Engineer: A tryptophan sits among the helices of the site on our target, a MarR family DNA-binding transcriptional regulator from Hyphomicrobiales.

The target sequence is: MKKKASVDPNYCNNTVLRQATRRMGQLYDSIIAPSGLRATQLGLLTHVVSLGEPTMRELAEDMVMDQSALGHTLKPLERSGYLELIVDPQDRRARRIRLTQAGTRKFEDTLVLWKTAQDSFEAAFGAEKAAELRAVLTFLASDDFELAFNAPTPSAPGD

The starting design, a 63-residue minibinder, is: SYREALERFKRALRSGKGVREAFEEAADYARERGISREALALFILLVIPPNPETARELNEILE

Folding the sequences together gives this model.
């Protein structure tokens, strides 16, 4: 008697990760909504602040995004007056991205709400497990993992 | 800037200073640039993978 094959669309590593990403975004968005930012927008501002006025290329690399997708994400924040593009003083044909004064205020207000979301996550998930999760996700986003993923698969025994 | 304050925090930790001392040095720099202690602590928690001691100390600062 043949056992019916198990079907689990969530067995795909990418599928389950994207589902988790969507759920986490919904949960964080609900808590930070009073700021007027979404969690993805907070993430973008965080990377800009951390890099210290990056170029488009530098920001895209840091966020693991292609530059076209990054441009679309930047436009609402620029339109709202939270970001501005400035001429790179070392290369007048390049642009760098920085927070405006209004953007800095918005970022700081949002951090307070972010802390509430982070605390809720840690309480529900566990602080040690959360640290392990961050380490795993950081590795998955890294250049080292990309190299490992693209490496030739070792030959099976008996080749 | 936040980047410079963060680098001062990290440098102080690498030199062997405790988390609170490293934070106070970074916070002194940040205050003169209009960054509050609360904002700096939140930013550090957001961007540095903390060990348990660092997380505890920064959360105490935020209380």

Analyst: All the structures are models, and every effect on binding is predicted from them rather than measured.

Engineer: The first round makes L42F and L45I in the binder's third helix. Leu42 rests against target Leu111, Val112 and Lys115, and Leu45 against target Trp114 and Lys115. Is binding preserved?

Analyst: No, it's predicted to be reduced. Phe42 keeps the same partners, while Ile45 holds Trp114 but loses Lys115, and binder Pro52 picks up target Ala131. The lost contact may matter, but neither edit is isolated. The starting design remains the parent sequence, the best so far, on which the next round builds.

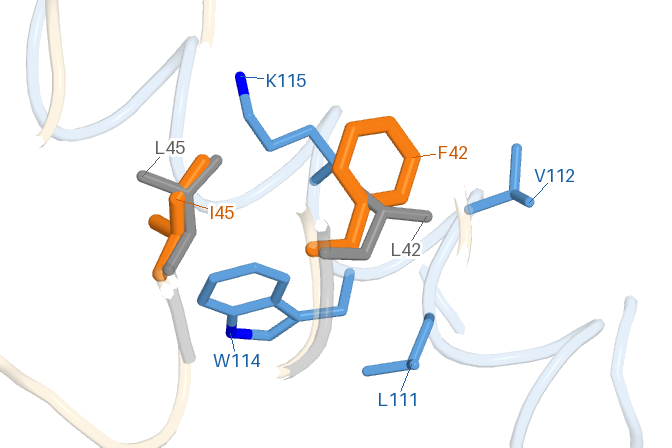
L42F and L45I beside target Leu111, Val112, Trp114 and Lys115, with old side chains gray, new ones orange and target residues blue. The close-ups each come from a single predicted structure, whose polar contacts are dashed; the text goes by what most predictions agree on, which may be fewer bonds.

Engineer: Next, R3M joins L42M. Binder Arg3, in the first helix, touches target Ser50 and Leu51 and hydrogen-bonds to the Leu51 backbone. Gain, loss or no change?

Analyst: A large predicted loss. The binder can't be placed reliably on the target, so there are no contacts to explain it.

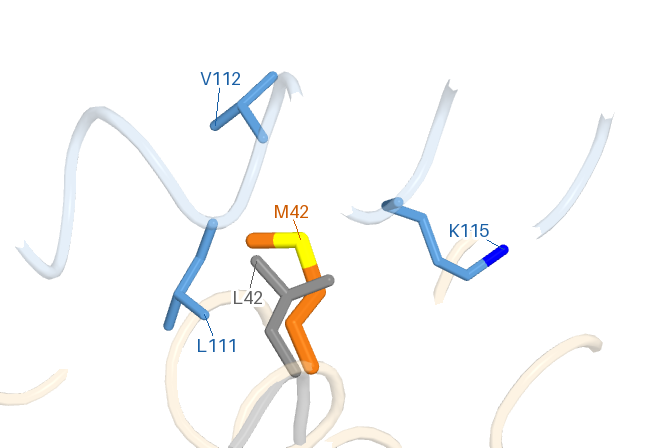
L42M beside target Leu111, Val112 and Lys115.

Engineer: R3H and L42K replace that same arginine and leucine. Does this variant bind more tightly than the parent sequence?

Analyst: No, predicted binding is essentially unchanged, and the parent sequence stays. His3 hydrogen-bonds to the backbone of target Ser50 and touches Leu51 and Gly52, while binder Pro52 meets target Ala131. Lys42 keeps leucine's partners, perhaps through its long hydrocarbon stem.

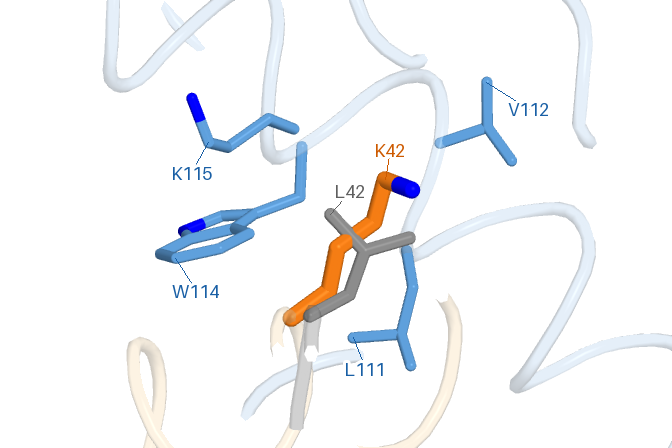
L42K with target Leu111, Val112, Trp114 and Lys115.

Engineer: Binder Ala39, in the third helix, touches target Glu108, and Leu45 lies on target Trp114 and Lys115. Does A39S with L45F improve binding, or is it a liability?

Analyst: It improves predicted binding, and both edits enter the parent sequence. The partners stay the same. An aromatic ring may cover the tryptophan and the lysine stem better, and serine may suit the acidic neighbor, but the credit can't be divided.

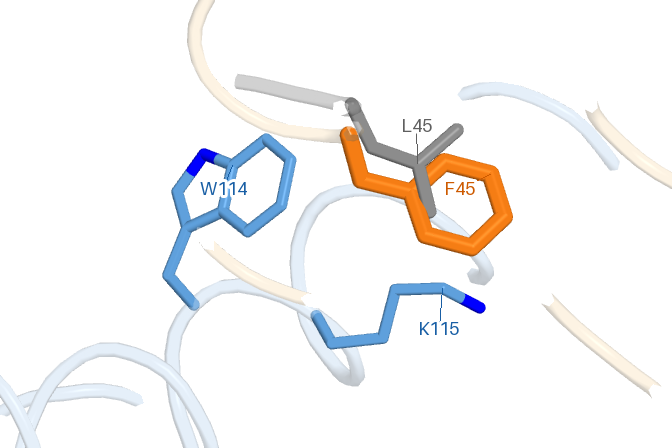
L45F beside target Trp114 and Lys115.

Engineer: Now L42M and F45Y change the binder pair that covers target Leu111, Val112, Trp114 and Lys115. Is binding preserved?

Analyst: No, it's predicted to fall sharply. Tyr45 keeps the ring's contacts, but Met42 loses Lys115. Binder Arg3 gains target Gly52, and binder Leu62 meets Lys115. Methionine may fit less snugly than leucine, though this round alone can't assign blame.

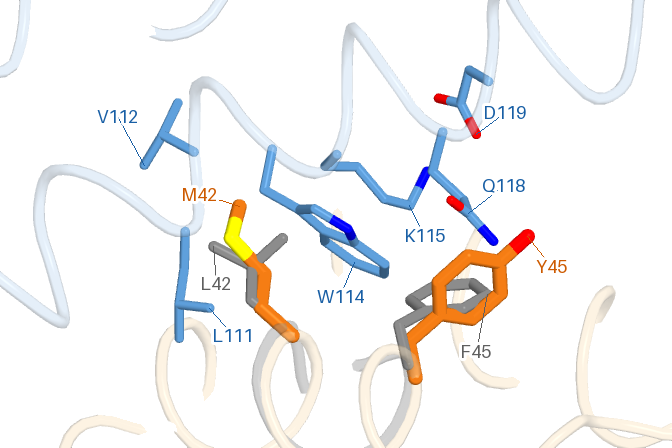
L42M and F45Y near target Leu111, Val112, Trp114 and Lys115.

Engineer: Binder Tyr2, in the first helix, lies against target Val49 and Glu108 and hydrogen-bonds to that glutamate. Gain, loss or no change from Y2V?

Analyst: A large computed loss. Val2 only grazes Val49, and the Glu108 contact is gone. Valine has neither the ring's reach nor its hydroxyl, which probably explains the cost.

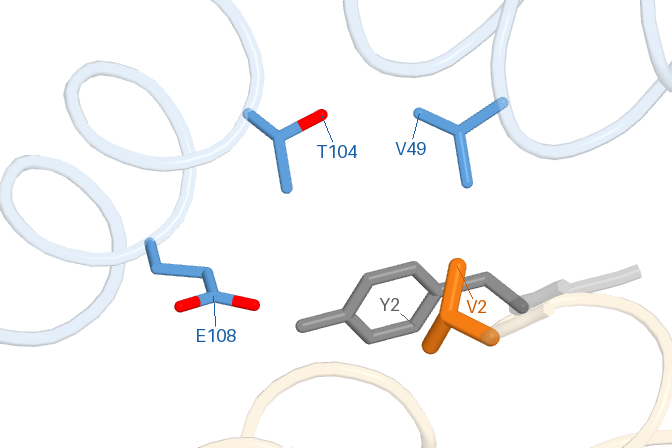
Y2V with target Val49, Thr104 and Glu108.

Engineer: Take Y2V together with R3L, where binder Arg3 currently touches target Ser50 and Leu51. Is binding tighter than with the parent sequence?

Analyst: No, it's predicted to be much weaker. Leu3 settles against target Val49 and Ser50, while Val2 again hardly reaches Val49. A hydrophobic neighbor apparently can't stand in for the tyrosine.

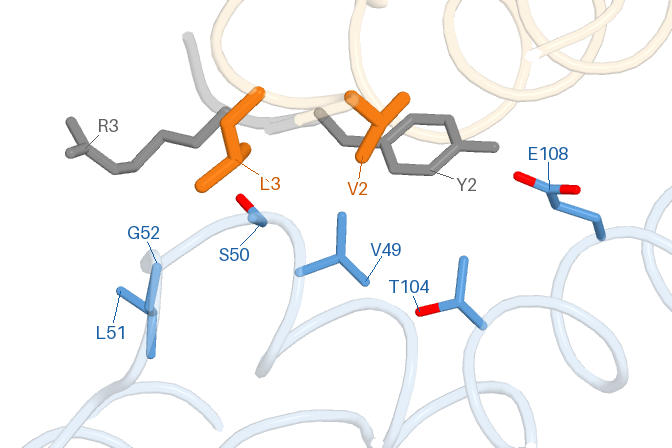
R3L and Y2V near target Val49, Ser50, Leu51 and Glu108.

Engineer: Binder Ser39 touches target Glu108, and Leu42 still spans target Leu111, Val112 and Lys115. Is S39N with L42E an improvement or a liability?

Analyst: A predicted liability. Asn39 keeps Glu108, but Glu42 loses Lys115 despite their opposite charges. Binder Leu46 also loses its contacts with target Phe107 and Leu111. A carboxylate may suit this hydrophobic patch poorly, although S39N could contribute.

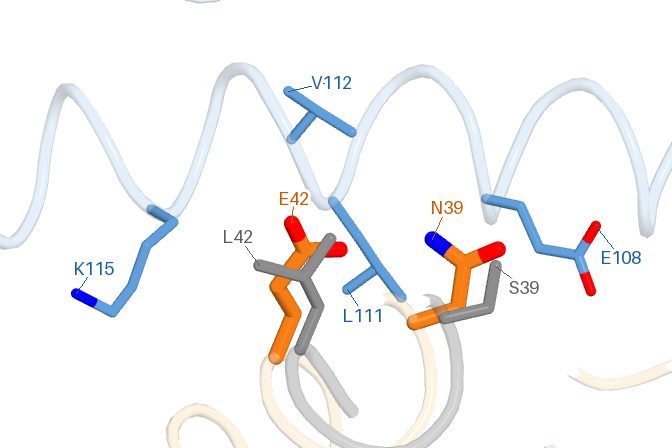
L42E and S39N beside target Glu108, Leu111, Val112 and Lys115.

Engineer: F45Y by itself adds a hydroxyl to the ring lying on target Trp114 and Lys115. Is binding preserved?

Analyst: Yes, essentially preserved in the prediction, though the edit isn't carried forward. Tyr45 keeps both partners, while binder Leu46 loses target Phe107 and Leu111. Either ring seems acceptable, which points to methionine, alone or in combination, as the trouble in the L42M and F45Y round.

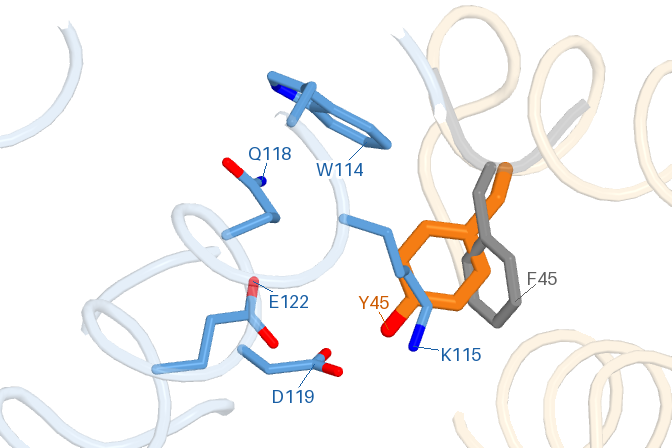
F45Y with target Trp114, Lys115, Gln118, Asp119 and Glu122.

Engineer: Binder Arg3 lies by target Ser50 and Leu51, and binder Phe43, in the third helix, sits against target Val49 and Phe107. Gain, loss or no change from R3W with F43R?

Analyst: A large predicted loss, with no dependable model of the complex. Putting a charge against those nonpolar residues is a plausible cause, but so is the bulk of the new tryptophan.

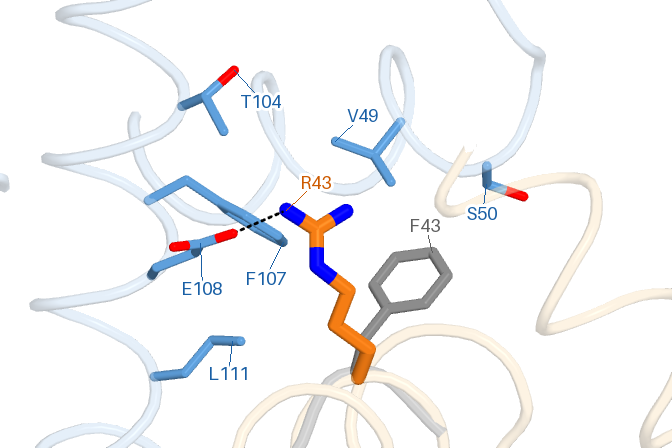
F43R near target Val49, Ser50, Phe107 and Leu111.

Engineer: F45K and L46T change neighbors in the binder's third helix. Phe45 covers target Trp114 and Lys115, and Leu46 meets target Thr46, Phe107, Leu111 and Trp114. Does this variant bind more tightly than the parent sequence?

Analyst: No, predicted binding is weaker. Lys45 keeps only Trp114, and the binder's new threonine no longer reaches Phe107. Binder Asn59 loses its hydrogen bond to target Lys115, though binder Leu62 gains a contact there. Repulsion between the two lysines and loss of the ring may both matter, but the threonine's share is unknown.

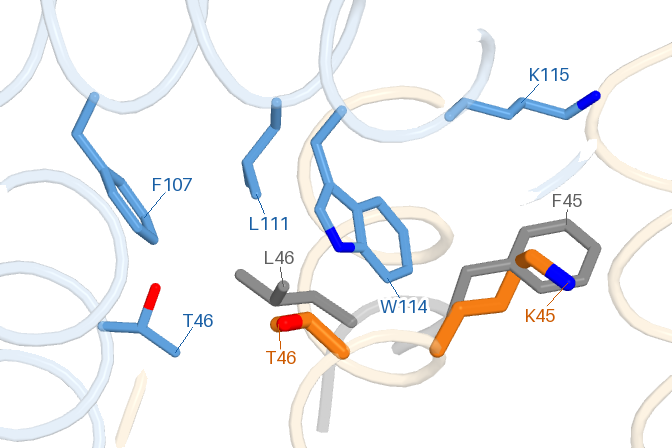
L46T and F45K beside target Thr46, Phe107, Leu111, Trp114 and Lys115.

Engineer: R3P replaces the arginine beside target Ser50 and Leu51, and A55R replaces a fourth-helix alanine with no lasting hold on the target. Do they improve binding, or are they a liability?

Analyst: They improve predicted binding, and both join the parent sequence. Pro3 only brushes target Val49, Ser50 and Gly52, while Arg55 forms a salt bridge with target Glu122. That charge pair is a likely contributor, though proline may also suit the start of a helix, and neither edit appears alone.

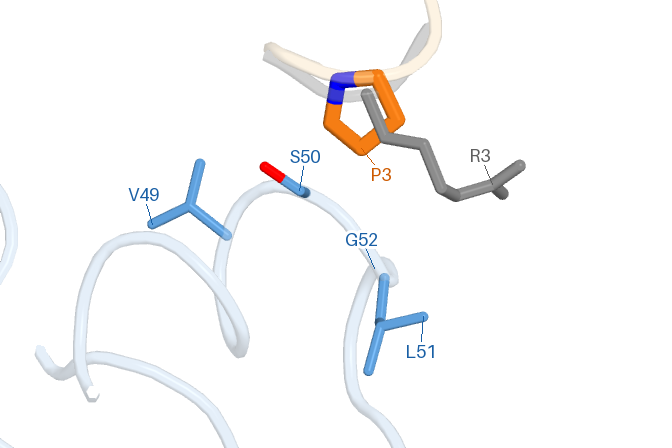
R3P near target Val49, Ser50, Leu51 and Gly52.

Engineer: L46A shortens the binder leucine that lies against target Thr46, Phe107, Leu111 and Trp114. Is binding preserved?

Analyst: Preserved and improved, by the prediction, so Ala46 enters the parent sequence. It touches only Trp114, and the contacts don't explain the gain. Alanine favors helices, and its small size might let neighboring side chains settle more comfortably.

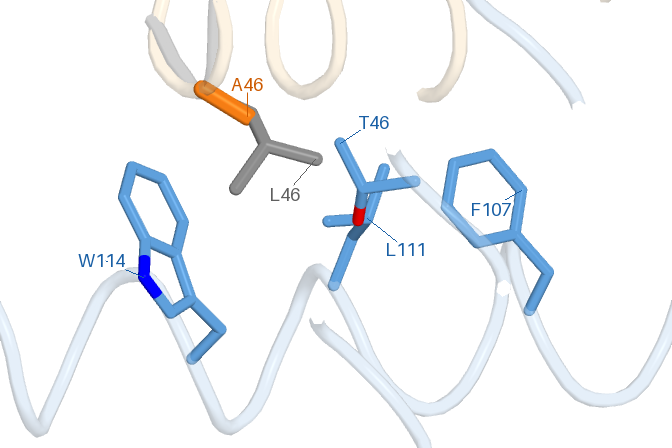
L46A with target Thr46, Phe107, Leu111 and Trp114.

Engineer: Binder Leu42 rests on target Leu111, Val112 and Lys115, and Phe45 on target Trp114 and Lys115. Gain, loss or no change from L42Q with F45K?

Analyst: A large predicted loss, and the models give no trustworthy arrangement of the two proteins. Making both positions polar probably strips away too much of the binder's hydrophobic face.

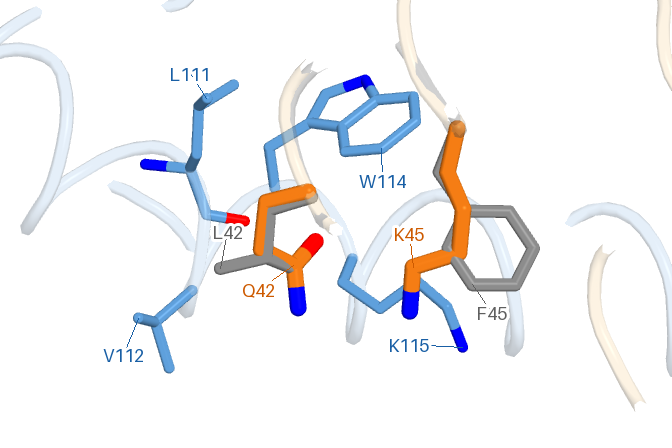
L42Q and F45K, laid onto the parent sequence's pose, beside target Leu111, Val112, Trp114 and Lys115.

Engineer: E63R reverses the charge of the binder's last residue, a loop glutamate with no consistent partner on the target. Is binding tighter than with the parent sequence?

Analyst: No, computed binding is essentially unchanged, and the edit isn't kept. Arg63 finds no regular partner either, so the position is probably too remote to matter.

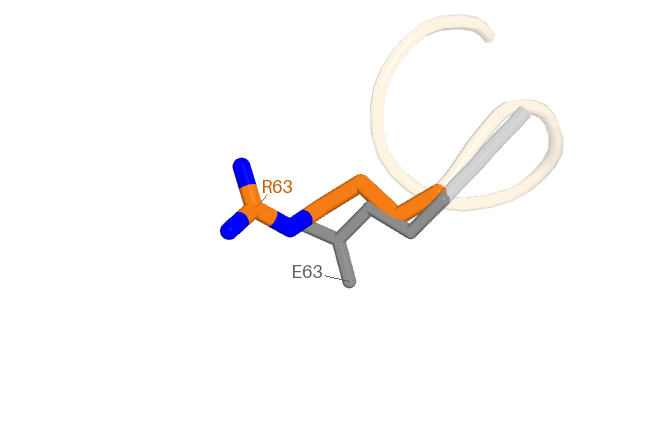
E63R, with no target residue close enough to be drawn.

Engineer: P3L replaces the proline that grazes target Val49, Ser50 and Gly52, and L42G replaces the leucine on target Leu111, Val112 and Lys115. Is that an improvement or a liability?

Analyst: A severe predicted liability, with no reliable placement of the binder. Glycine offers that patch no side chain and tends to loosen helices, which makes it the likelier cause, though P3L isn't separated from it.

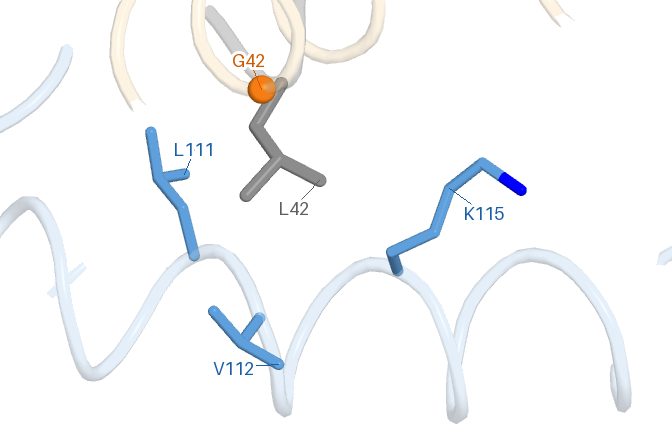
L42G, laid onto the parent sequence's pose, near target Leu111, Val112 and Lys115.

Engineer: Which design comes out best overall?

Analyst: The one carrying R3P, A39S, L45F, L46A and A55R. It is predicted to bind far better than the start, and its interface is modelled with confidence.

Its sequence is: SYPEALERFKRALRSGKGVREAFEEAADYARERGISRESLALFIFAVIPPNPETRRELNEILE

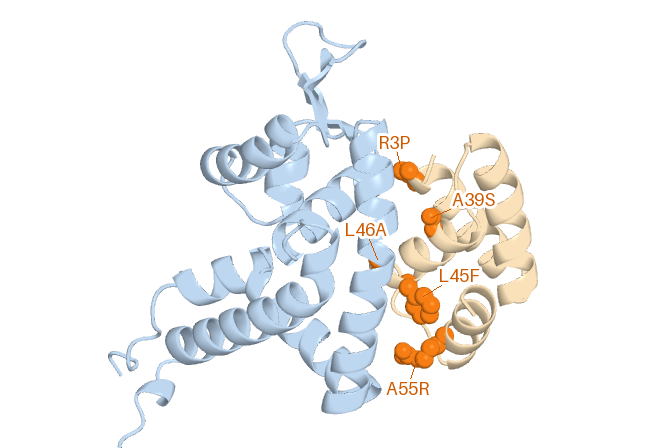
The whole final complex, with the target pale blue, the binder pale orange and the side chains that differ from the start as orange spheres.

Engineer: So what does this target want from a binder?

Analyst: The predictions favor a hydrophobic face on the binder's third helix: Leu42 on target Leu111, Val112 and Lys115, Phe43 on target Val49, Ser50 and Phe107, and an aromatic ring at 45 over target Trp114 and Lys115. Next to that ring, at 46, they prefer small alanine to leucine.

Around this face they favor polar partners. Binder Tyr2 covers target Val49 and hydrogen-bonds to target Glu108, which binder Ser39 also touches. On the fourth helix, Arg55 pairs with target Glu122 and Asn59 hydrogen-bonds to target Lys115. Binder position 3 needn't be arginine.

The clearest thing to avoid is trading Tyr2 for a short side chain like valine. Other warnings come from paired edits and are less certain: arginine at 43, lysine or isoleucine at 45, and most replacements for Leu42, where only the lysine variant is predicted to hold its ground.